The target is the anti-sigma factor antagonist from Saccharothrix.

Target sequence: MSEEPTSAPITVRADTIGDVPVLRIAGELDMQTTEVVRGELLVRLDVAGGPLVLDLTEVTFLSSSGLALLVEAAQHAERRGTAFVIAAAHRAVLRPIQATNLDEELPVYPRLDHALAALGGPTGARTSSPGD

Starting binder sequence: PSRAERVIISNIDKLYKLGVMPEEKYEMFMREVEESEPAFVLNLLAHYAIAVILMAAGLISKEKLEEVIRIDKEMNKQYEELFGN

Predicted complex (target, then binder):
């Protein structure tokens, strides 16, 4: 059973759009809530061959622990060969990535639909929509 | 400058003088001090310190790395003192 701790000021929700798994996060990524998200995120990245979108568009605060998690997740995905992208809209997430020059390390898109398009874009025979 | 702004500028100066912050980033952070809420800027600077720790380990001396870690820990403490309860 997935854990969704009710004592944390964060919402973690698993979803699927098309055939793409999406992990949706809402609230604040501080030191404690980052650990909740870490568990859910890394398990899903360990699923072989599948893409994953981390949807941070409703995240309003990112601690340095949260930023470290994003780097860890991207490196983990790279090691596994998993297509991994991030959707983020709030300056609390975007500015840290820009200020640290991590935008080359982290595949971040401004909206969820942009992140999904990046996984199933017109670049090849691969598709993420039904009927593939 | 406010007390929070002086704390932030002090930390920017420490990272710059340590040689882990290029001129471009120094100028960017000094602009942020003028343009953004102090809590946001101090947190942003803590992000910068963590990025140095994660991405520059093995590329800078152990002495510099340990100092960045110390600055990061102090900034987190300062954040709680200034913007916590």
């Amino acid at each position: 059973m997935s854990e969704e701790p009710t004592s944390a000021p964060i919402t973690v929700r698993a979803d699927t759009i098309g055939d793409v798994p999406v992990l949706r996060i809402a609230g604040e990524l501080d030191m404690q809530t980052t650990e909740v998200v870490r568990g859910e995120l890394l398990v899903r990245l360990d699923v072989a061959g599948g893409p994953l979108v981390l949807d941070l568009t409703e995240v309003t605060f990112l601690s340095s622990s949260g930023l470290a998690l994003l780097v860890e997740a991207a490196q983990h995905a790279e090691r596994r060969g998993t297509a991994f992208v991030i959707a983020a809209a709030h300056r609390a997430v975007l500015r840290p990535i820009q200020a640290t020059n991590l935008d080359e390390e982290l595949p971040v898109y401004p909206r969820l639909d942009h992140a999904l398009a990046a996984l199933g874009g017109p670049t090849g025979a691969r598709t993420s929509s039904p009927g593939d | 400058p406010s007390r929070a702004e002086r704390v932030i500028i002090s930390n920017i100066d420490k990272l710059y003088k340590l040689g882990v912050m290029p001129e471009e980033k120094y100028e960017m952070f000094m602009r942020e001090v003028e343009e953004s809420e102090p809590a946001f800027v101090l947190n942003l600077l803590a992000h910068y310190a963590i990025a140095v720790i994660l991405m520059a380990a093995g590329l800078i001396s152990k002495e510099k790395l340990e100092e960045v870690i110390r600055i990061d820990k102090e900034m987190n403490k300062q954040y709680e003192e200034l913007f916590g309860n």

All structures and binding effects described here are predicted by computation, and none has been measured in a laboratory.

## Design 1: positions 47 and 50

With asparagine in place of the binder's His47 and methionine in place of Ile50, both in its third helix, the design is predicted to bind far better. Asn47 gives up histidine's contacts with target Ser63 and Ser64, but still hydrogen-bonds to the Leu62 backbone and rests against Leu67 and Pro96. Met50 keeps isoleucine's contact with target Ser64 and also reaches Ala68. Less bulk at 47 or longer reach at 50 could explain the gain. This becomes the working design.

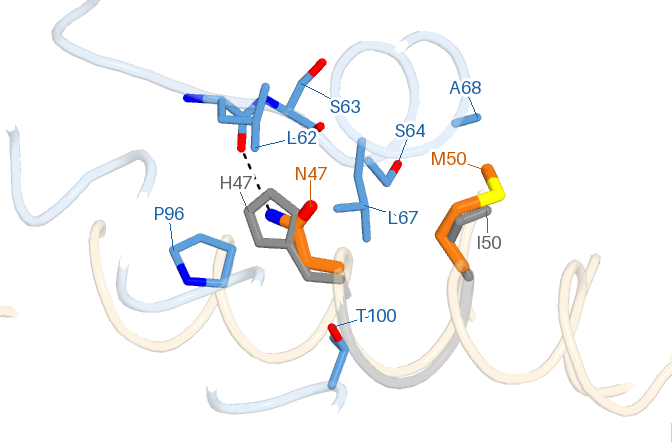
His47 to asparagine and Ile50 to methionine, with old side chains gray, new ones orange, and target residues, including Leu62, Ser64 and Ala68, blue. The close-ups each come from a single predicted structure, whose polar contacts are dashed; the text follows the consensus of the predictions, so the two can differ.

## Design 2: position 36

Asparagine replaces Ser36 in a binder loop, and the modelled interface improves. Serine only grazes target Arg91, whereas asparagine forms a hydrogen bond with it. The longer side chain probably brings an acceptor oxygen within reach of the arginine. The change is kept.

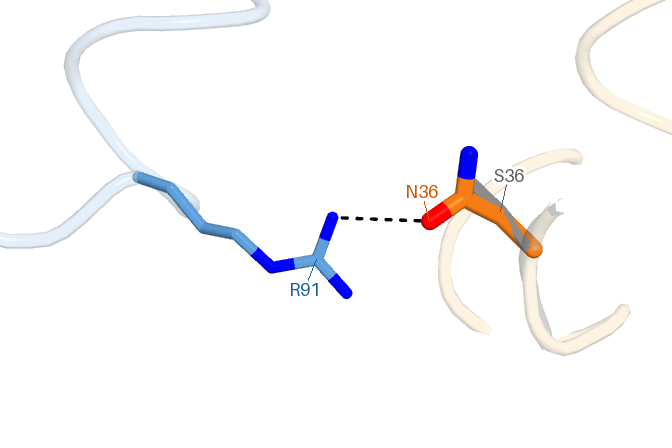
Ser36 to asparagine, beside target Arg91.

## Design 3: positions 31, 46, 47 and 53

The binder takes glutamate in place of Arg31, leucine in place of Ala46, serine in place of Asn47 and lysine in place of Ile53. It ranks better, and all four changes enter the working design.

The contacts do not explain the gain. Positions 31 and 53 make no lasting contact before or after, and 46 still only brushes target Ser64. Ser47 loses the bond to the target's Leu62 backbone and sits loosely among the nearby residues. Binder Leu44 also loses target Ala99, while binder Asp72 and Asn76 lose hydrogen bonds to Ser64.

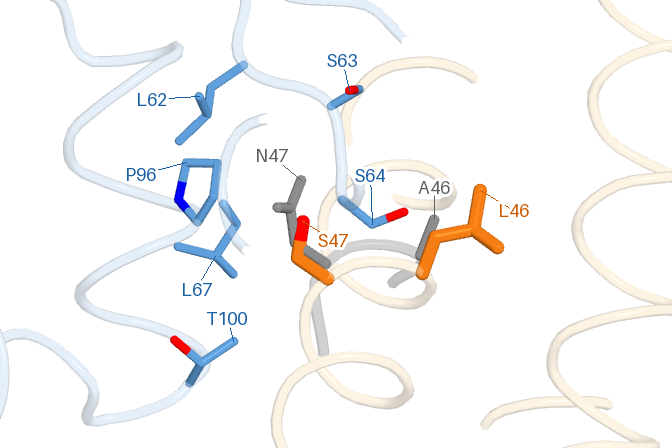
Asn47 to serine and Ala46 to leucine, with target Leu62, Ser63, Ser64, Leu67 and Pro96.

## Design 4: positions 25, 29, 36 and 48

Leucine in place of Lys25, tyrosine in place of Phe29, alanine in place of Asn36 and leucine in place of Tyr48 make a binder far inferior by the score. No reliable binding arrangement emerges, so only the old contacts offer clues. In the working design, Lys25 hydrogen-bonds to target Asn101 and the backbone of Gln98 and Ala99, and Asn36 to Arg91. Leucine and alanine side chains cannot make such bonds. Tyr48's packing against target Thr100 and Phe29's light touch on Ala99 may also be disturbed.

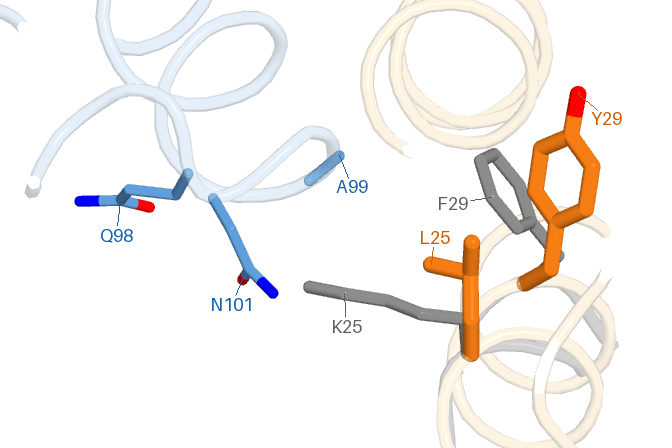
Lys25 to leucine and Phe29 to tyrosine, laid onto the earlier pose near target Gln98, Ala99 and Asn101.

## Design 5: position 47

When methionine takes the place of binder Ser47, the modelled interface deteriorates sharply. Yet methionine packs against target Leu62, Ser63, Ser64, Leu67 and Pro96, where serine makes only glancing contact, and binder Leu44 regains Ala99. More contact is therefore no guarantee of a better fit. This spot may have little room for bulk, consistent with the earlier moves from histidine to asparagine to serine. The working design keeps Ser47.

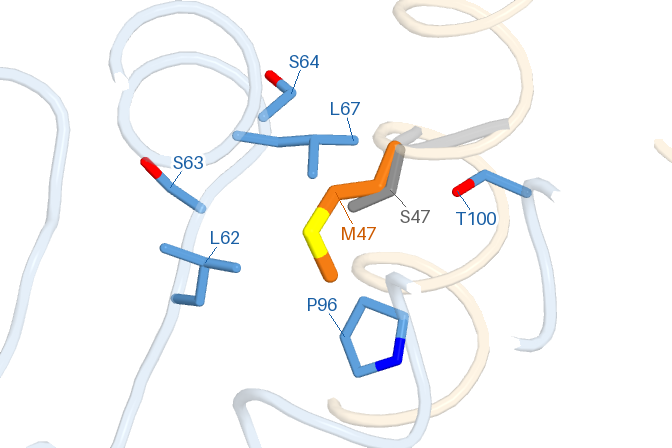
Ser47 to methionine, among target Leu62, Ser63, Ser64, Leu67 and Pro96.

## Design 6: positions 25 and 32

This design has asparagine in place of Lys25 and serine in place of Glu32, both in the binder's second helix, and it ranks far worse. Asn25 still bonds to target Asn101 and the Ala99 backbone, but loses Gln98. At 32, the salt bridge to target Arg95 gives way to a hydrogen bond. New packing of binder Phe29 against Ala99 does not compensate. Both replacements are shorter and uncharged, so reach or charge may matter at either site.

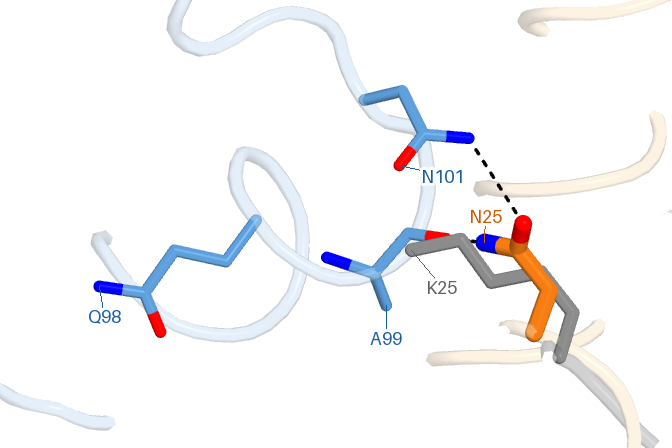
Lys25 to asparagine, with target Gln98, Ala99 and Asn101.

## Design 7: positions 40 and 44

With lysine in place of Phe40 and alanine in place of Leu44, the binder is predicted to bind far worse, and its placement is uncertain. Phe40 ordinarily lies against target Arg91 and Arg95, and Leu44 against Arg95 and Pro96. An aromatic ring suits arginine's flat, positively charged end, whereas lysine would bring a like charge. Alanine probably leaves a gap where leucine sat.

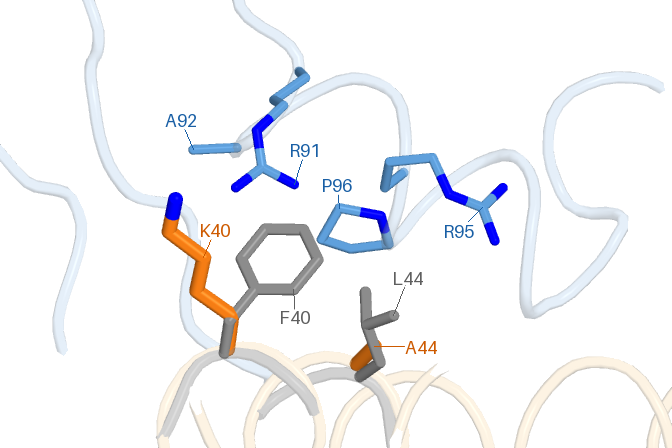
Phe40 to lysine and Leu44 to alanine, laid onto the earlier pose with target Arg91, Arg95 and Pro96.

## Design 8: positions 50 and 54

Glycine replaces binder Met50 and methionine replaces Leu54, and the result is inferior by the score. Met54 covers target Ala68 and Val71 just as leucine does, but Gly50 has no side chain to meet Ser64 and Ala68. That lost packing, along with glycine's tendency to loosen a helix, is the likelier cause, although the changes are not tested separately.

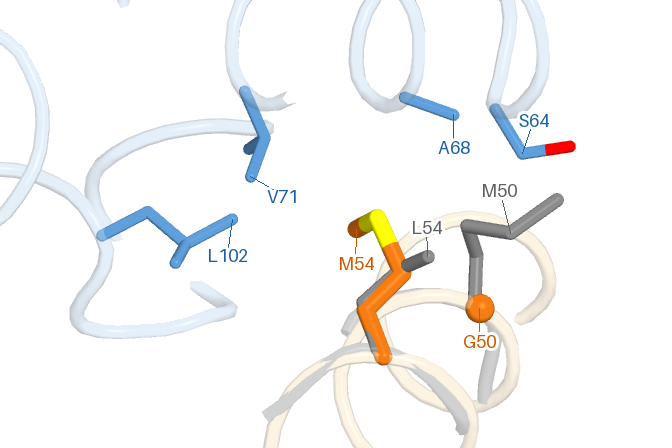
Leu54 to methionine and Met50 to glycine, facing target Ser64, Ala68 and Val71.

## Design 9: positions 25 and 40

Serine in place of both Lys25 and Phe40 gives a binder that ranks far worse. Ser25 makes none of lysine's hydrogen bonds and only skims target Asn101. Ser40 has no lasting contact where the ring met target Arg91 and Arg95, and binder Asn36 loses its bond to Arg91 too. Serine appears too short for either role.

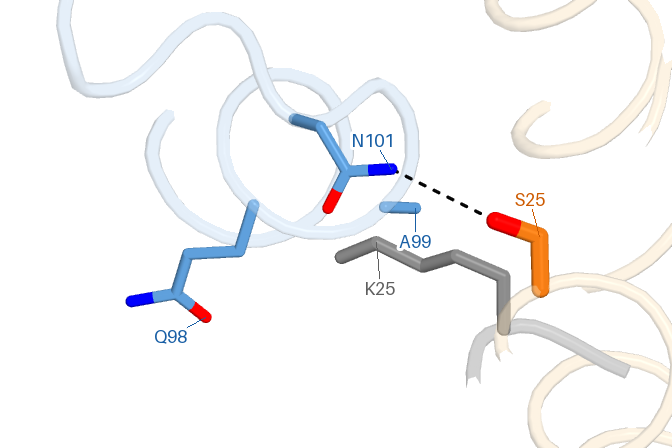
Lys25 to serine, near target Gln98, Ala99 and Asn101.

## Design 10: positions 32, 40, 48 and 79

Here threonine stands in place of Glu32, valine in place of Phe40, and histidine in place of both Tyr48 and Tyr79. The modelled interface deteriorates greatly, leaving no dependable pose. Target Arg95 would lose both its acidic partner and its aromatic cover, which may be the main cost. The binder's smaller rings could also matter, as Tyr48 rests on target Thr100 and Tyr79, in the fourth helix, grazes Phe61.

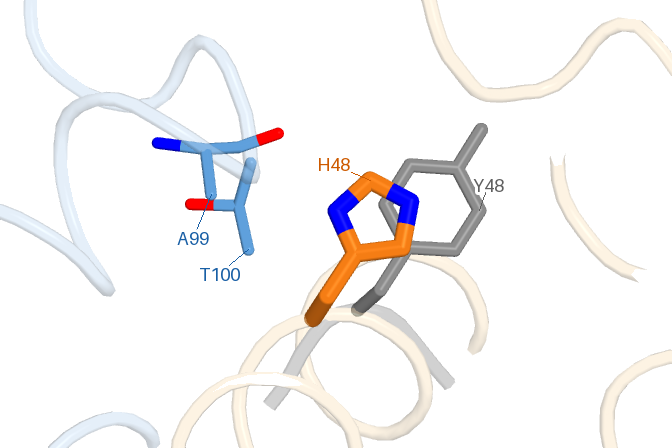
Tyr48 to histidine, beside target Ala99 and Thr100.

## Design 11: positions 25, 40, 48 and 55

A binder with glutamate in place of Lys25, isoleucine in place of Phe40, phenylalanine in place of Tyr48 and isoleucine in place of Met55 is far inferior by the score. Its position on the target is unresolved. The changes reverse the charge near target Asn101, remove the ring beside Arg91 and Arg95, and drop a hydroxyl from the residue on Thr100. They also shorten the side chain that reaches target Leu102 and Glu105. Any of these could contribute.

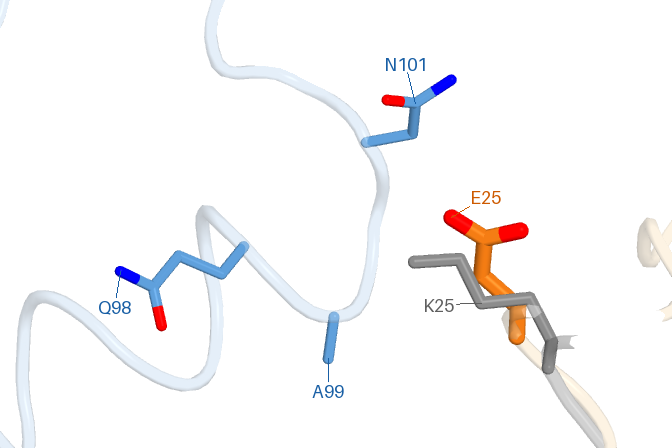
Lys25 to glutamate, shown with target Gln98, Ala99 and Asn101.

## Design 12: positions 28, 48, 51 and 79

Leucine replaces Met28, phenylalanine replaces Tyr48, tyrosine replaces Ala51 and valine replaces Tyr79. This binder is expected to bind far worse, and no convincing complex is found. In the working design, Met28 lies on target Ala99, while Tyr48 and Ala51 both meet Thr100. Where an alanine already touches the target, a tyrosine plausibly collides with it, though the other changes may share responsibility.

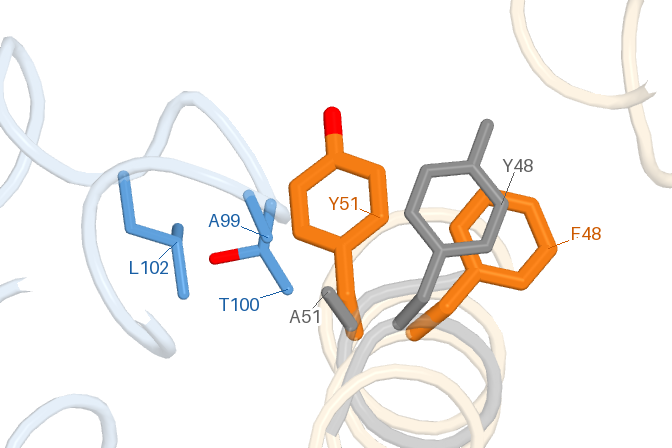
Ala51 to tyrosine and Tyr48 to phenylalanine, with target Ala99, Thr100 and Leu102.

## Design 13: positions 29, 36, 43 and 44

The design with isoleucine in place of Phe29, threonine in place of Asn36, glutamine in place of Asn43 and glutamate in place of Leu44 ranks far worse. It has no trustworthy pose. Binder Asn43 normally leans on target Phe61 and bonds to the Leu62 backbone, a geometry the longer glutamine may miss. Glu44 would put a charge against nonpolar target Pro96, and Thr36 may fall short of Arg91.

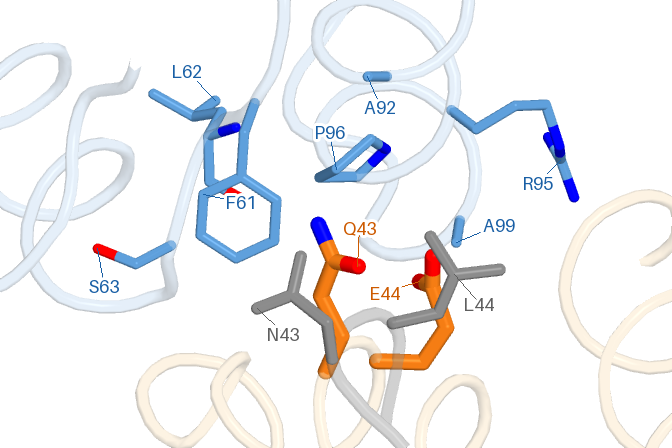
Asn43 to glutamine and Leu44 to glutamate, laid onto the earlier pose with target Phe61, Leu62, Arg95 and Pro96.

## Design 14: position 25

Glutamate in place of binder Lys25, now as the only change, is predicted to bind far worse. A hydrogen bond to target Asn101 survives, but those to the backbone of Gln98 and Ala99 disappear. These residues lie near the end of a target helix, where exposed carbonyl oxygens typically welcome a positive hydrogen-bond donor. Lysine is one and glutamate is not. Losing this interaction may also help explain the earlier designs that replace Lys25.

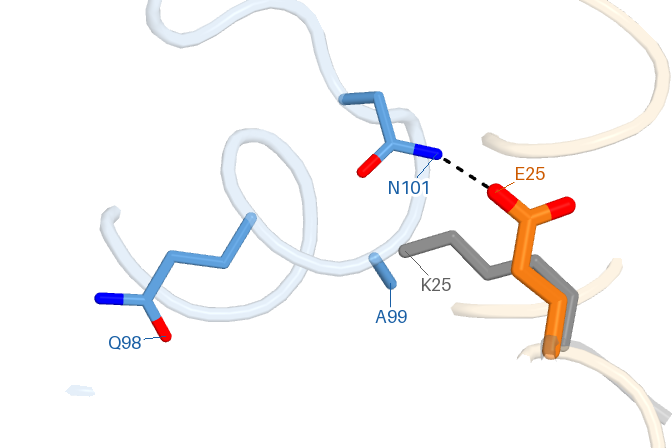
Lys25 to glutamate, facing target Gln98, Ala99 and Asn101.

## Design 15: positions 29, 43, 50 and 79

With tryptophan in place of Phe29, leucine in place of Asn43, histidine in place of Met50 and methionine in place of Tyr79, the modelled interface deteriorates severely. The binder cannot be placed with confidence. Leucine resembles asparagine in shape, but its side chain cannot bond to the target's Leu62 backbone. Histidine may fit target Ser64 and Ala68 less well than flexible methionine, and tryptophan adds bulk near Ala99.

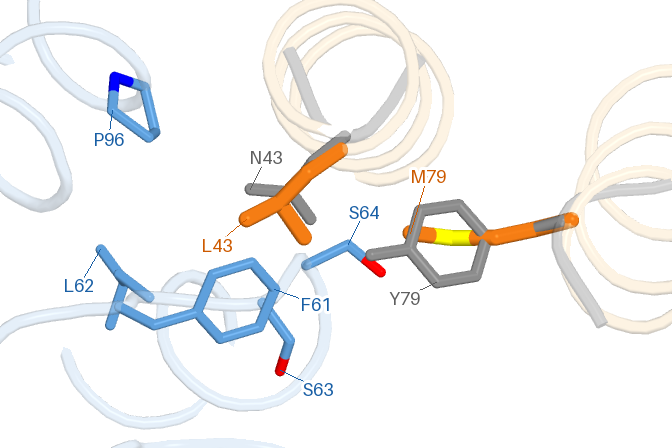
Asn43 to leucine and Tyr79 to methionine, laid onto the earlier pose near target Phe61 and Leu62.

## Design 16: positions 10, 37, 39 and 46

Glutamate replaces each of Ser10, Ala39 and Leu46, and aspartate replaces Glu37. The binder ranks worse. Positions 10, 37 and 39 have no lasting target contact in either form, and Glu46 skims target Ser64 as leucine does. The contacts offer no explanation, although the added negative charge might play a part.

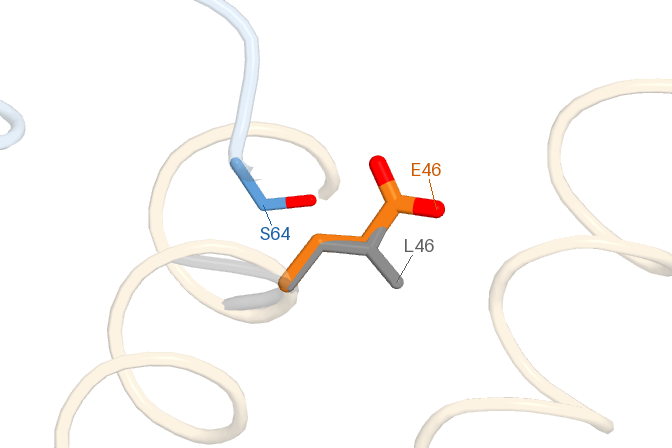
Leu46 to glutamate, beside target Ser64.

## What the target asks of a binder

The best is design 3, which ranks far better than the start and has a confidently predicted interface. It carries Glu31, Asn36, Leu46, Ser47, Met50 and Lys53.

Final binder sequence: PSRAERVIISNIDKLYKLGVMPEEKYEMFMEEVEENEPAFVLNLLLSYAMAVKLMAAGLISKEKLEEVIRIDKEMNKQYEELFGN

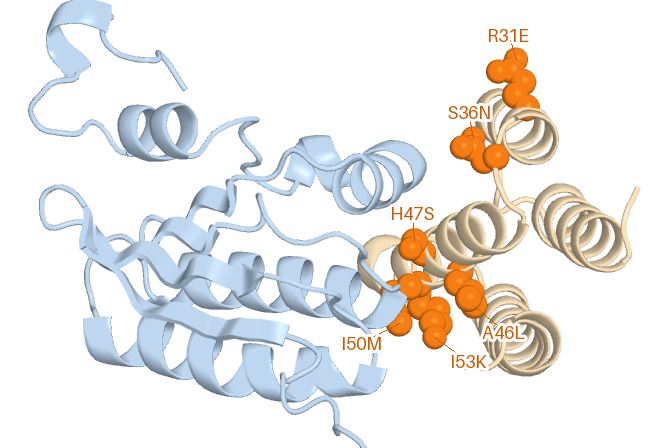
The final complex, with the target pale blue, the binder pale orange and side chains that differ from the start as orange spheres.

The clearest evidence comes from single changes. The predictions favor lysine at binder position 25, donating hydrogen bonds to target Asn101 and the backbone of Gln98 and Ala99. They also favor asparagine at 36, reaching target Arg91, and a small side chain such as serine at 47.

Grouped changes support the rest less directly. Target Arg95 appears to want an acid at binder position 32 and, together with Arg91, an aromatic ring at 40. Binder Asn43 supplies a short polar link to the target's Leu62 backbone. Largely nonpolar packing completes the interface, with binder Met28 on target Ala99, Leu44 on Arg95 and Pro96, Tyr48 and small Ala51 on Thr100, Met50 and Leu54 around Ala68, and Met55 on Leu102 and Glu105.

The predictions argue most directly against an acid at binder position 25 and methionine's bulk at 47. More tentatively, they discourage removing the charge at 32 or the ring at 40, shrinking 44 or 50, enlarging 51, and adding acidic residues outside the main contacts.